# Shaping a minibinder against a Bartonella YdaU family protein

The binder covers a surface made of a short strand, neighbouring loops and several helices on a YdaU family protein from Bartonella. The sequence shown may be one domain of that protein.

Target sequence: MSNGMPWIRFHLYDWISGTDGMTLEQRGAYMTLLVRMYDKKAPIKTDFGTLARACNCSQKKFATIVEYLIRNDKLIETDDGLWNTRVEKELKEAAFTQEQEGNYDE

Starting binder, 94 residues: SKRKIILIIIIIPKGASEKENDRIAKEARKEALKKYGSSSNTEVPIIIFEVTPGEIKLALDAAEIIAASFYYFKKNNDDDDDDLDVIPIIKVIN

Every structure here, and every gain, loss or tie in binding, is computed rather than measured.

In the starting model, the binder's second strand pairs with the target's strand. Its first helix lies against target W7, and its second runs across the target's helices. Each mutant is built on the best design so far, the incumbent, and compared with it. Substitutions are always in the binder, and target residues are marked as such.

## Mutant 1

Do E50L and D83E damage the interface?

Prediction: Yes, binding likely suffers badly. E50, on the second strand, forms a salt bridge with target R9 that leucine cannot make, while loop residue D83 has no steady contact. The mutant yields no reliable bound structure, so the lost charge pair is only a suspect.

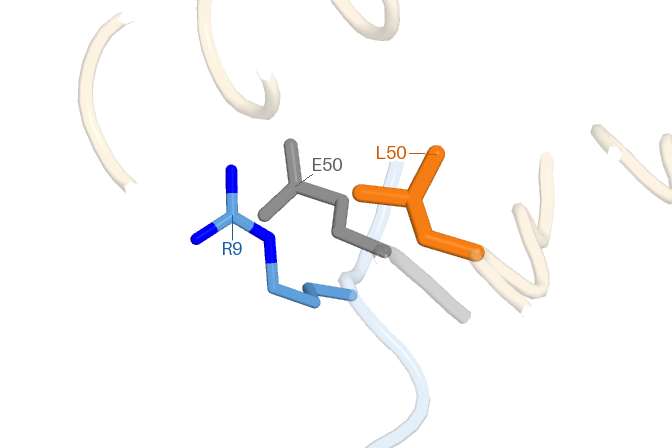
E50L beside target R9, with the old side chain gray, the new one orange and target residues blue. Dashes in these pictures mark polar contacts in a single prediction; the text counts only contacts that most of the models share.

## Mutant 2

Is the R29D, N77D mutant worth pursuing?

Prediction: Not for binding, which is about unchanged. Position 29, in the first helix, trades a hydrogen bond to the backbone of target P6 for a graze against target M5. Loop position 77 loses its faint touch on target N56. Neither original contact appears essential.

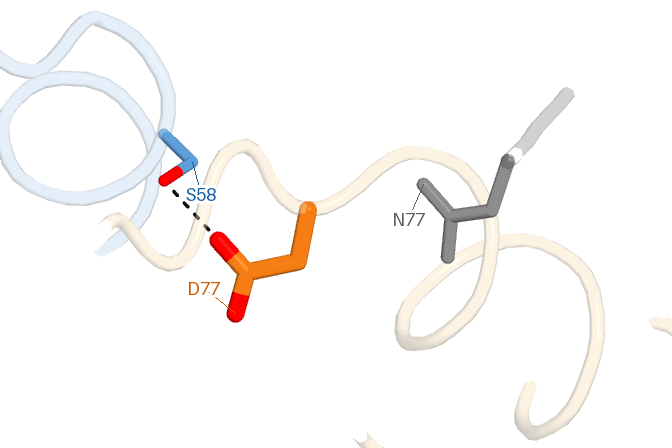
N77D near target S58.

## Mutant 3

Do D22L and E50D make the binder hold more tightly than the incumbent?

Prediction: No, less tightly. In the first helix, L22 rests on target P6 but gives up aspartate's hydrogen bond to target W7. D50 keeps the salt bridge to target R9. Either the missing hydrogen bond or the shorter acid could explain the loss.

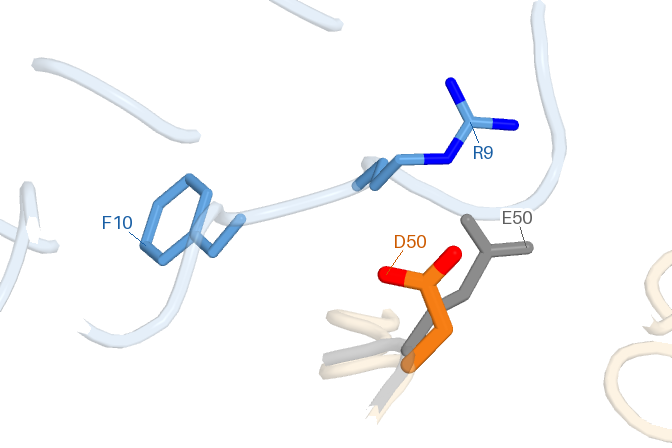
E50D with target R9 and F10.

## Mutant 4

How does the R29Q, P45I, N77F mutant compare with the incumbent?

Prediction: It binds more tightly and becomes the incumbent. Q29 lies against target M5 instead of hydrogen bonding to target P6. I45 keeps proline's contact with target V35 and is generally better suited to a strand. F77 reaches target C57 and K61, where asparagine only brushed target N56. Any of the three could contribute.

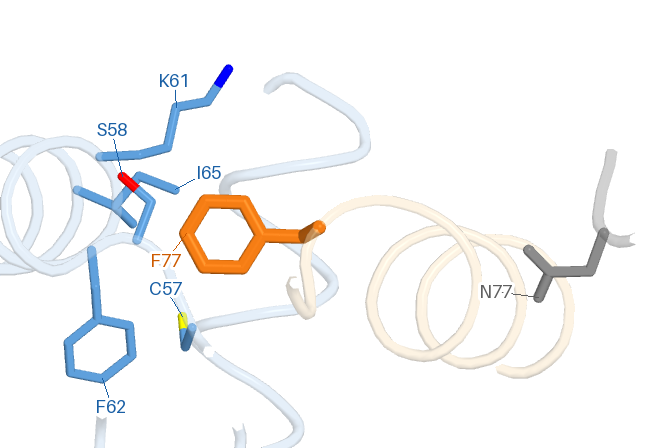
N77F among target C57, S58, K61, F62 and I65.

## Mutant 5

Do L7F and S69L harm the interface?

Prediction: Yes, binding likely drops sharply. On the first strand, F7 loses leucine's light contact with target M31. In the second helix, position 69 leaves target R27 for target T32. The binder shifts, and its second strand loses contacts with target H11, M31 and V35, suggesting that the added bulk does not fit the original arrangement.

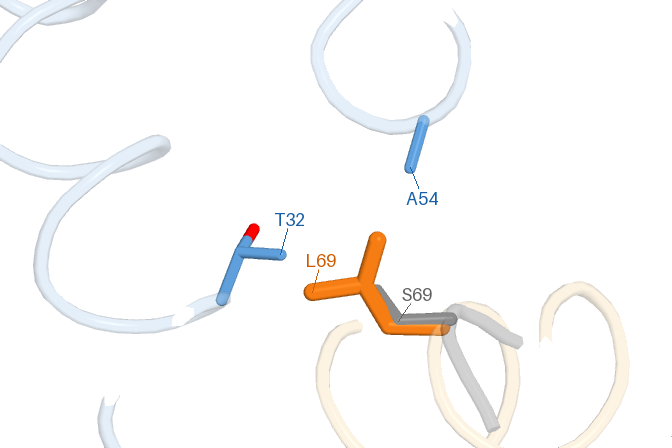
S69L with target T32 and A54.

## Mutant 6

Is the A25E, L58Q, F77I mutant worth pursuing?

Prediction: No, it binds far worse. E25 still meets target W7 but brings a charge to the ring. In the second helix, Q58 replaces leucine's packing against target L12, Y13 and I16 with a hydrogen bond to that tyrosine. I77 moves from target C57 and K61 to target A54. Lost nonpolar contact is a plausible cause.

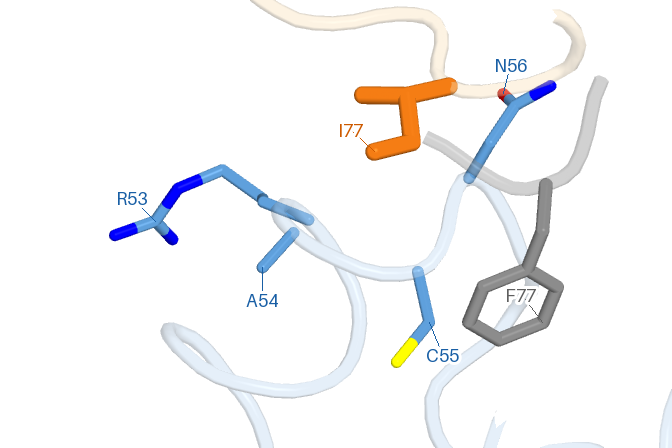
F77I near target R53, A54, C55 and N56.

## Mutant 7

Does the I48Y, F49M mutant bind more tightly?

Prediction: No, far less tightly, with no dependable placement on the target. In the incumbent, I48 rests on target W7 and forms backbone hydrogen bonds with target I8 and F10, while F49 covers target F10, H11 and L12. Adding one ring and removing another may disturb the strand pairing.

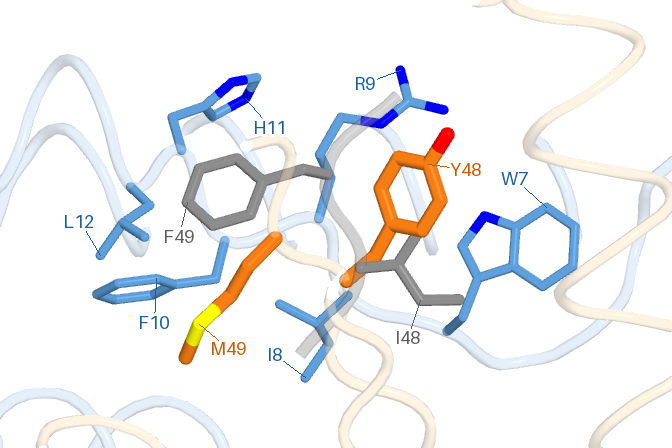
I48Y and F49M along target W7, I8, R9, F10, H11 and L12.

## Mutant 8

How do E55F and Y72F affect binding?

Prediction: The mutant binds much more weakly. Both sites are in the second helix. Position 55 slides from target L12 and Y13 to target Y13 and I16, and position 72 leaves target L24 and E25 for target R53 and A54. The binder shifts and sheds the same strand contacts as mutant 5, which its new helix contacts apparently cannot replace.

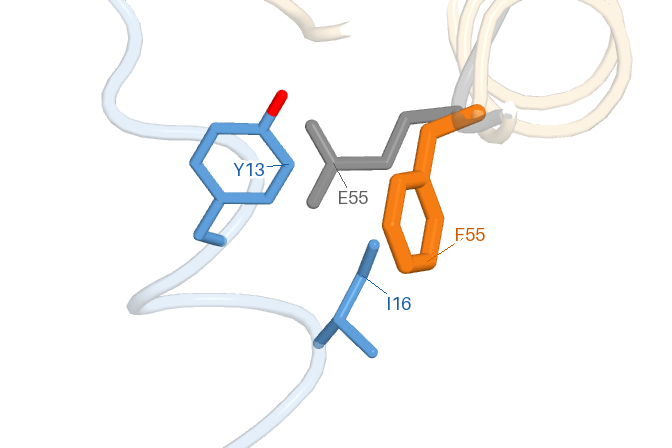
E55F beside target Y13 and I16.

## Mutant 9

Do E43N and I65L damage the interface?

Prediction: No, they likely benefit binding, and both are carried forward. On the second strand, E43 has no steady contact, whereas neutral N43 hydrogen bonds to target D39. L65, in the second helix, lies against target R27 as isoleucine did. Binder R3 and I5 also engage target D39. Removing an acid near that aspartate may help, though neither substitution is tested alone.

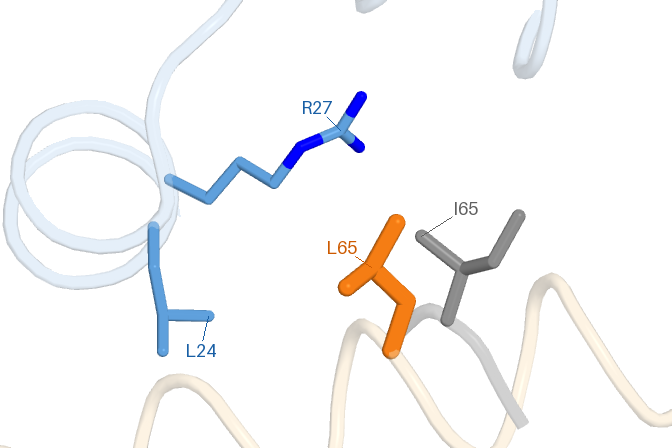
I65L next to target L24 and R27.

## Mutant 10

Is the A59F, L84Q mutant worth pursuing?

Prediction: No, it binds far worse. F59, in the second helix, meets target L12 as alanine did, but with much more bulk. In the loop, Q84 only skims target R36 and D39, where leucine sat against the arginine. Binder S69 loses target R27, hinting that the helix is nudged aside.

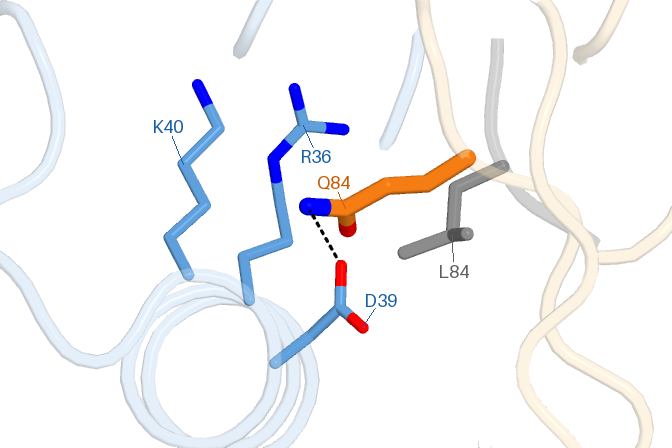
L84Q near target R36, D39 and K40.

## Mutant 11

Do L7Y, E55L and A62E tighten binding?

Prediction: No, they loosen it greatly. Y7 sits more firmly on target V35, and position 55 moves from target L12 to Y13. E62, in the second helix, turns a faint contact into a salt bridge with target R27 and a hydrogen bond to target W15. These gains do not explain the result, although burying an acid against target L12 and I16 may be costly.

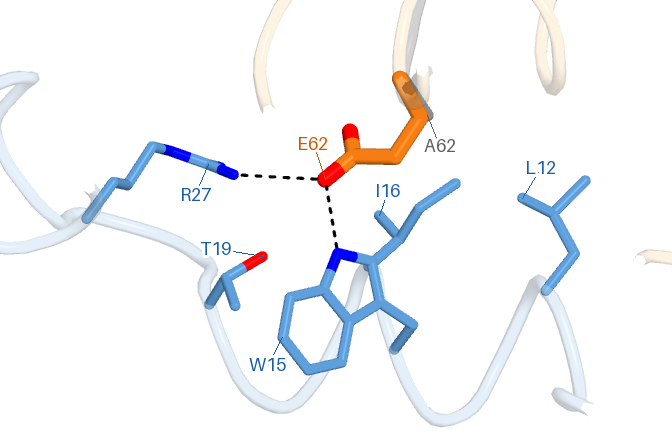
A62E among target L12, W15, I16, T19 and R27.

## Mutant 12

How does the Q29F, A59L mutant compare with the incumbent?

Prediction: It binds much more weakly. Position 29 has no steady contact before or after. L59 still touches target L12, but binder F49, L58 and S69 lose target W15, L12 and R27, respectively. As in mutant 10, a larger residue at 59 may wedge the surfaces apart.

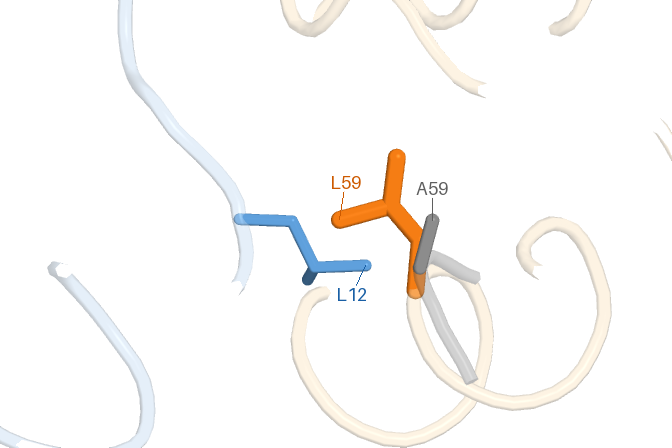
A59L against target L12.

## Mutant 13

Do I66V and F70W hurt the interface?

Prediction: Yes, binding likely suffers. In the second helix, the smaller V66 keeps contact with target W15 and M31. W70 only brushes target T32, whereas phenylalanine lay on target M31 and V35. The larger ring seems a poor fit, though valine may also fill its space less well.

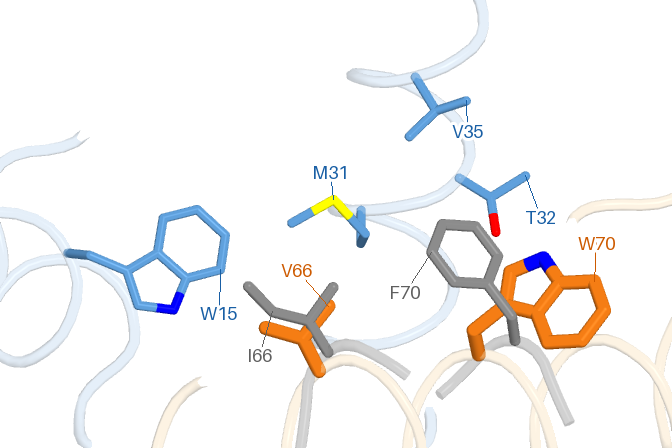
F70W and I66V with target W15, M31, T32 and V35.

## Mutant 14

Is the D22W, I45Y mutant worth pursuing?

Prediction: No, it binds far worse. W22 spreads over target M5, P6 and W7 but loses the hydrogen bond to that tryptophan, as L22 did in mutant 3. Y45 gains a hydrogen bond to target D39 and lets go of target V35. The new contacts apparently fail to repay those lost.

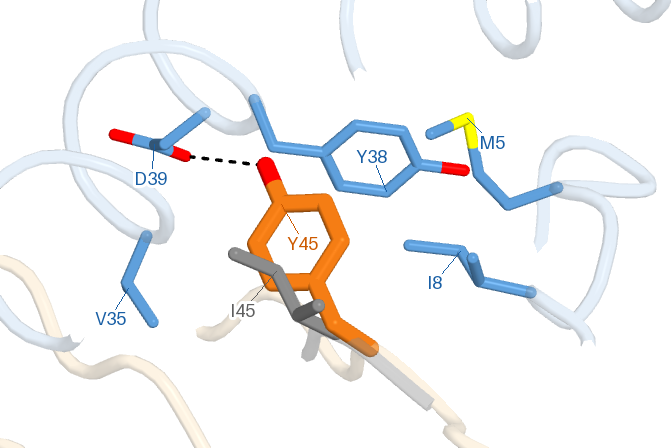
I45Y near target M5, I8, V35, Y38 and D39.

## Mutant 15

Does the E50W, V51L, N76L mutant bind more tightly?

Prediction: No, far less tightly, and no trustworthy complex emerges. In the incumbent, strand residue V51 grazes target L12, and N76, in the second helix, has no steady contact. W50 removes the acid facing target R9. The resemblance to mutant 1 points to that salt bridge, without isolating it.

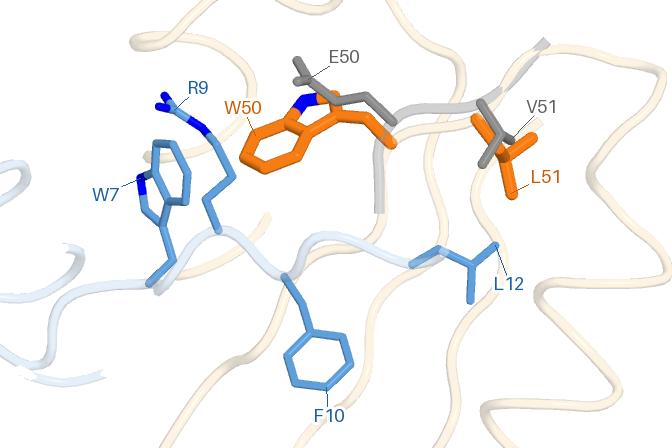
E50W and V51L with target W7, R9, F10 and L12.

## Mutant 16

How do I5Y and I48M affect binding?

Prediction: The mutant binds more tightly and takes over as the incumbent. On the first strand, Y5 keeps isoleucine's contacts with target V35 and D39, reaches target R36 and hydrogen bonds to the aspartate. M48 preserves the strand pairing and the contact with target W7. Tyrosine's ring and hydroxyl offer a plausible explanation, but the credit belongs to the pair.

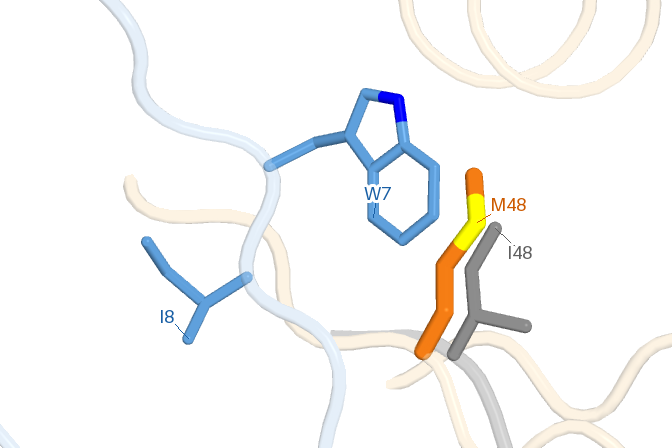
I48M beside target W7 and I8.

## Mutant 17

Do A68K and K74Q damage the interface?

Prediction: Yes, binding likely suffers. In the second helix, K68 reaches target L24, where alanine had no steady contact. Q74 turns a faint touch on target N56 into a hydrogen bond involving the backbone. Binder F73, however, stops packing against that asparagine, which may outweigh these gains.

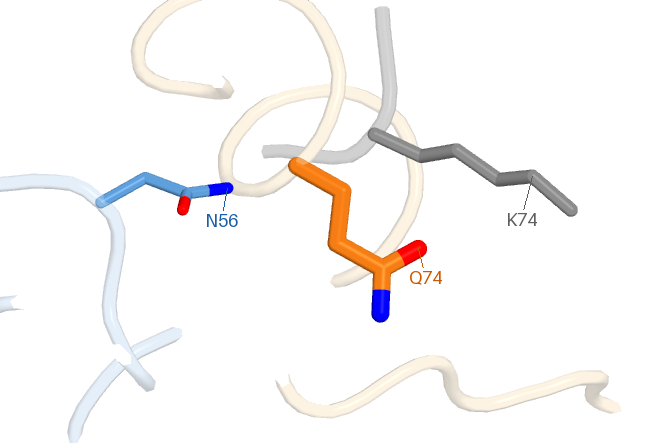
K74Q next to target N56.

## Mutant 18

Is the M48K, F70I, F73Q mutant worth pursuing?

Prediction: Not for binding, which stays about level, so the incumbent remains. K48 keeps the strand pairing but brings positive charge near target R9. I70 loses target T32 and only grazes target M31. In the second helix, Q73 gives up the ring's contacts with target E25 and A29 but hydrogen bonds to target T32 and the backbone of target G28 and C55. Gains and losses may cancel.

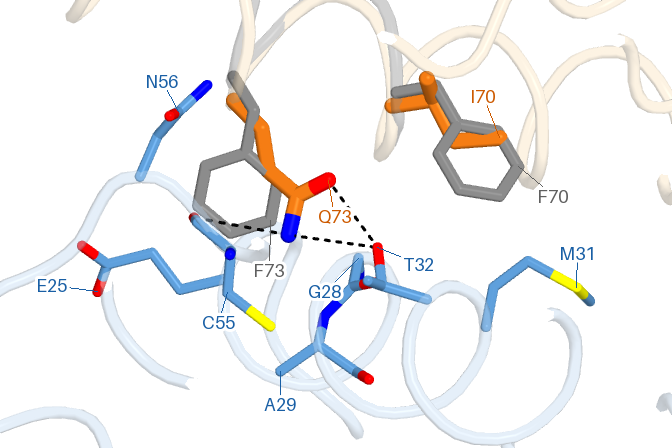
F73Q and F70I among target E25, G28, A29, M31, T32, C55 and N56.

## Mutant 19

Do R3L, Y5K and A59M tighten binding?

Prediction: No, they weaken it greatly. Loop residue L3 loses arginine's salt bridge to target D39. K5 supplies one instead but surrenders tyrosine's packing on target V35 and R36. M59 still meets target L12, and the binder shifts. Lost packing and crowding at 59 could both contribute.

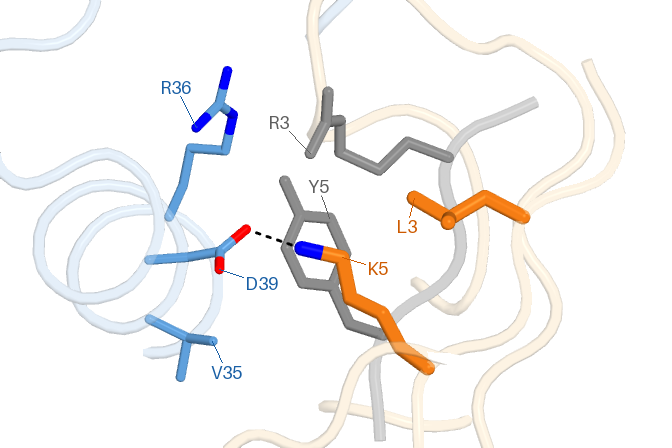
Y5K and R3L near target V35, R36 and D39.

## The resulting design

Mutant 16 is the overall best, carrying I5Y, R29Q, E43N, P45I, I48M, I65L and N77F. It is predicted to bind far better than the starting design, with a confidently modelled interface.

Final sequence: SKRKYILIIIIIPKGASEKENDRIAKEAQKEALKKYGSSSNTNVIIIMFEVTPGEIKLALDAAELIAASFYYFKKNFDDDDDDLDVIPIIKVIN

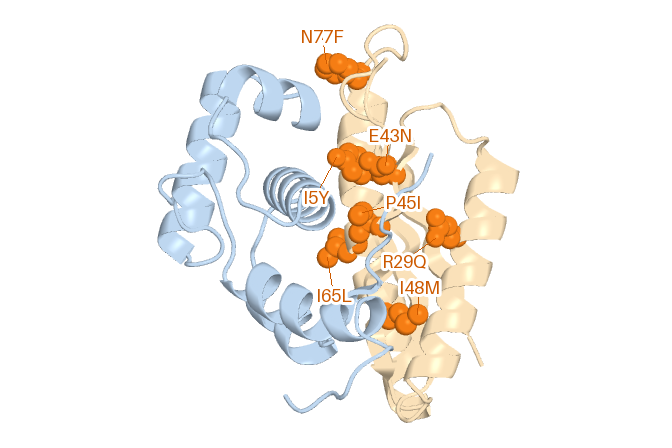
The whole final complex, with the target pale blue, the binder pale orange and side chains that differ from the start as orange spheres.

## What this target wants

Because substitutions come in groups, preferences at single positions are inferences. The predictions favor a binder strand, positions 46 to 50, paired with target I8 and F10. Methionine, isoleucine or lysine can occupy binder position 48, while F49 covers target F10, L12 and W15 and E50 supplies an acid for target R9. In the first helix, they favor keeping D22 hydrogen bonded to target W7, with a small A25 alongside.

Around target D39, the predictions favor a positive charge at binder position 3 and neutral hydrogen bond donors, Y5 and N43, with nonpolar I45 nearby. Along the second helix, they favor nonpolar L58, I66 and F70 against target L12, W15, I16 and M31, and small residues at 59, 62 and 69. Binder F73 and F77 cover the region around target N56, although glutamine at 73 appears workable.

The changes to avoid are those that accompany predicted losses: removing the acid at 50, enlarging 59, placing an aromatic ring at 7, or putting nonpolar side chains at 22 or 55. Extra contacts seem to help only when the paired strand and the second helix both stay seated.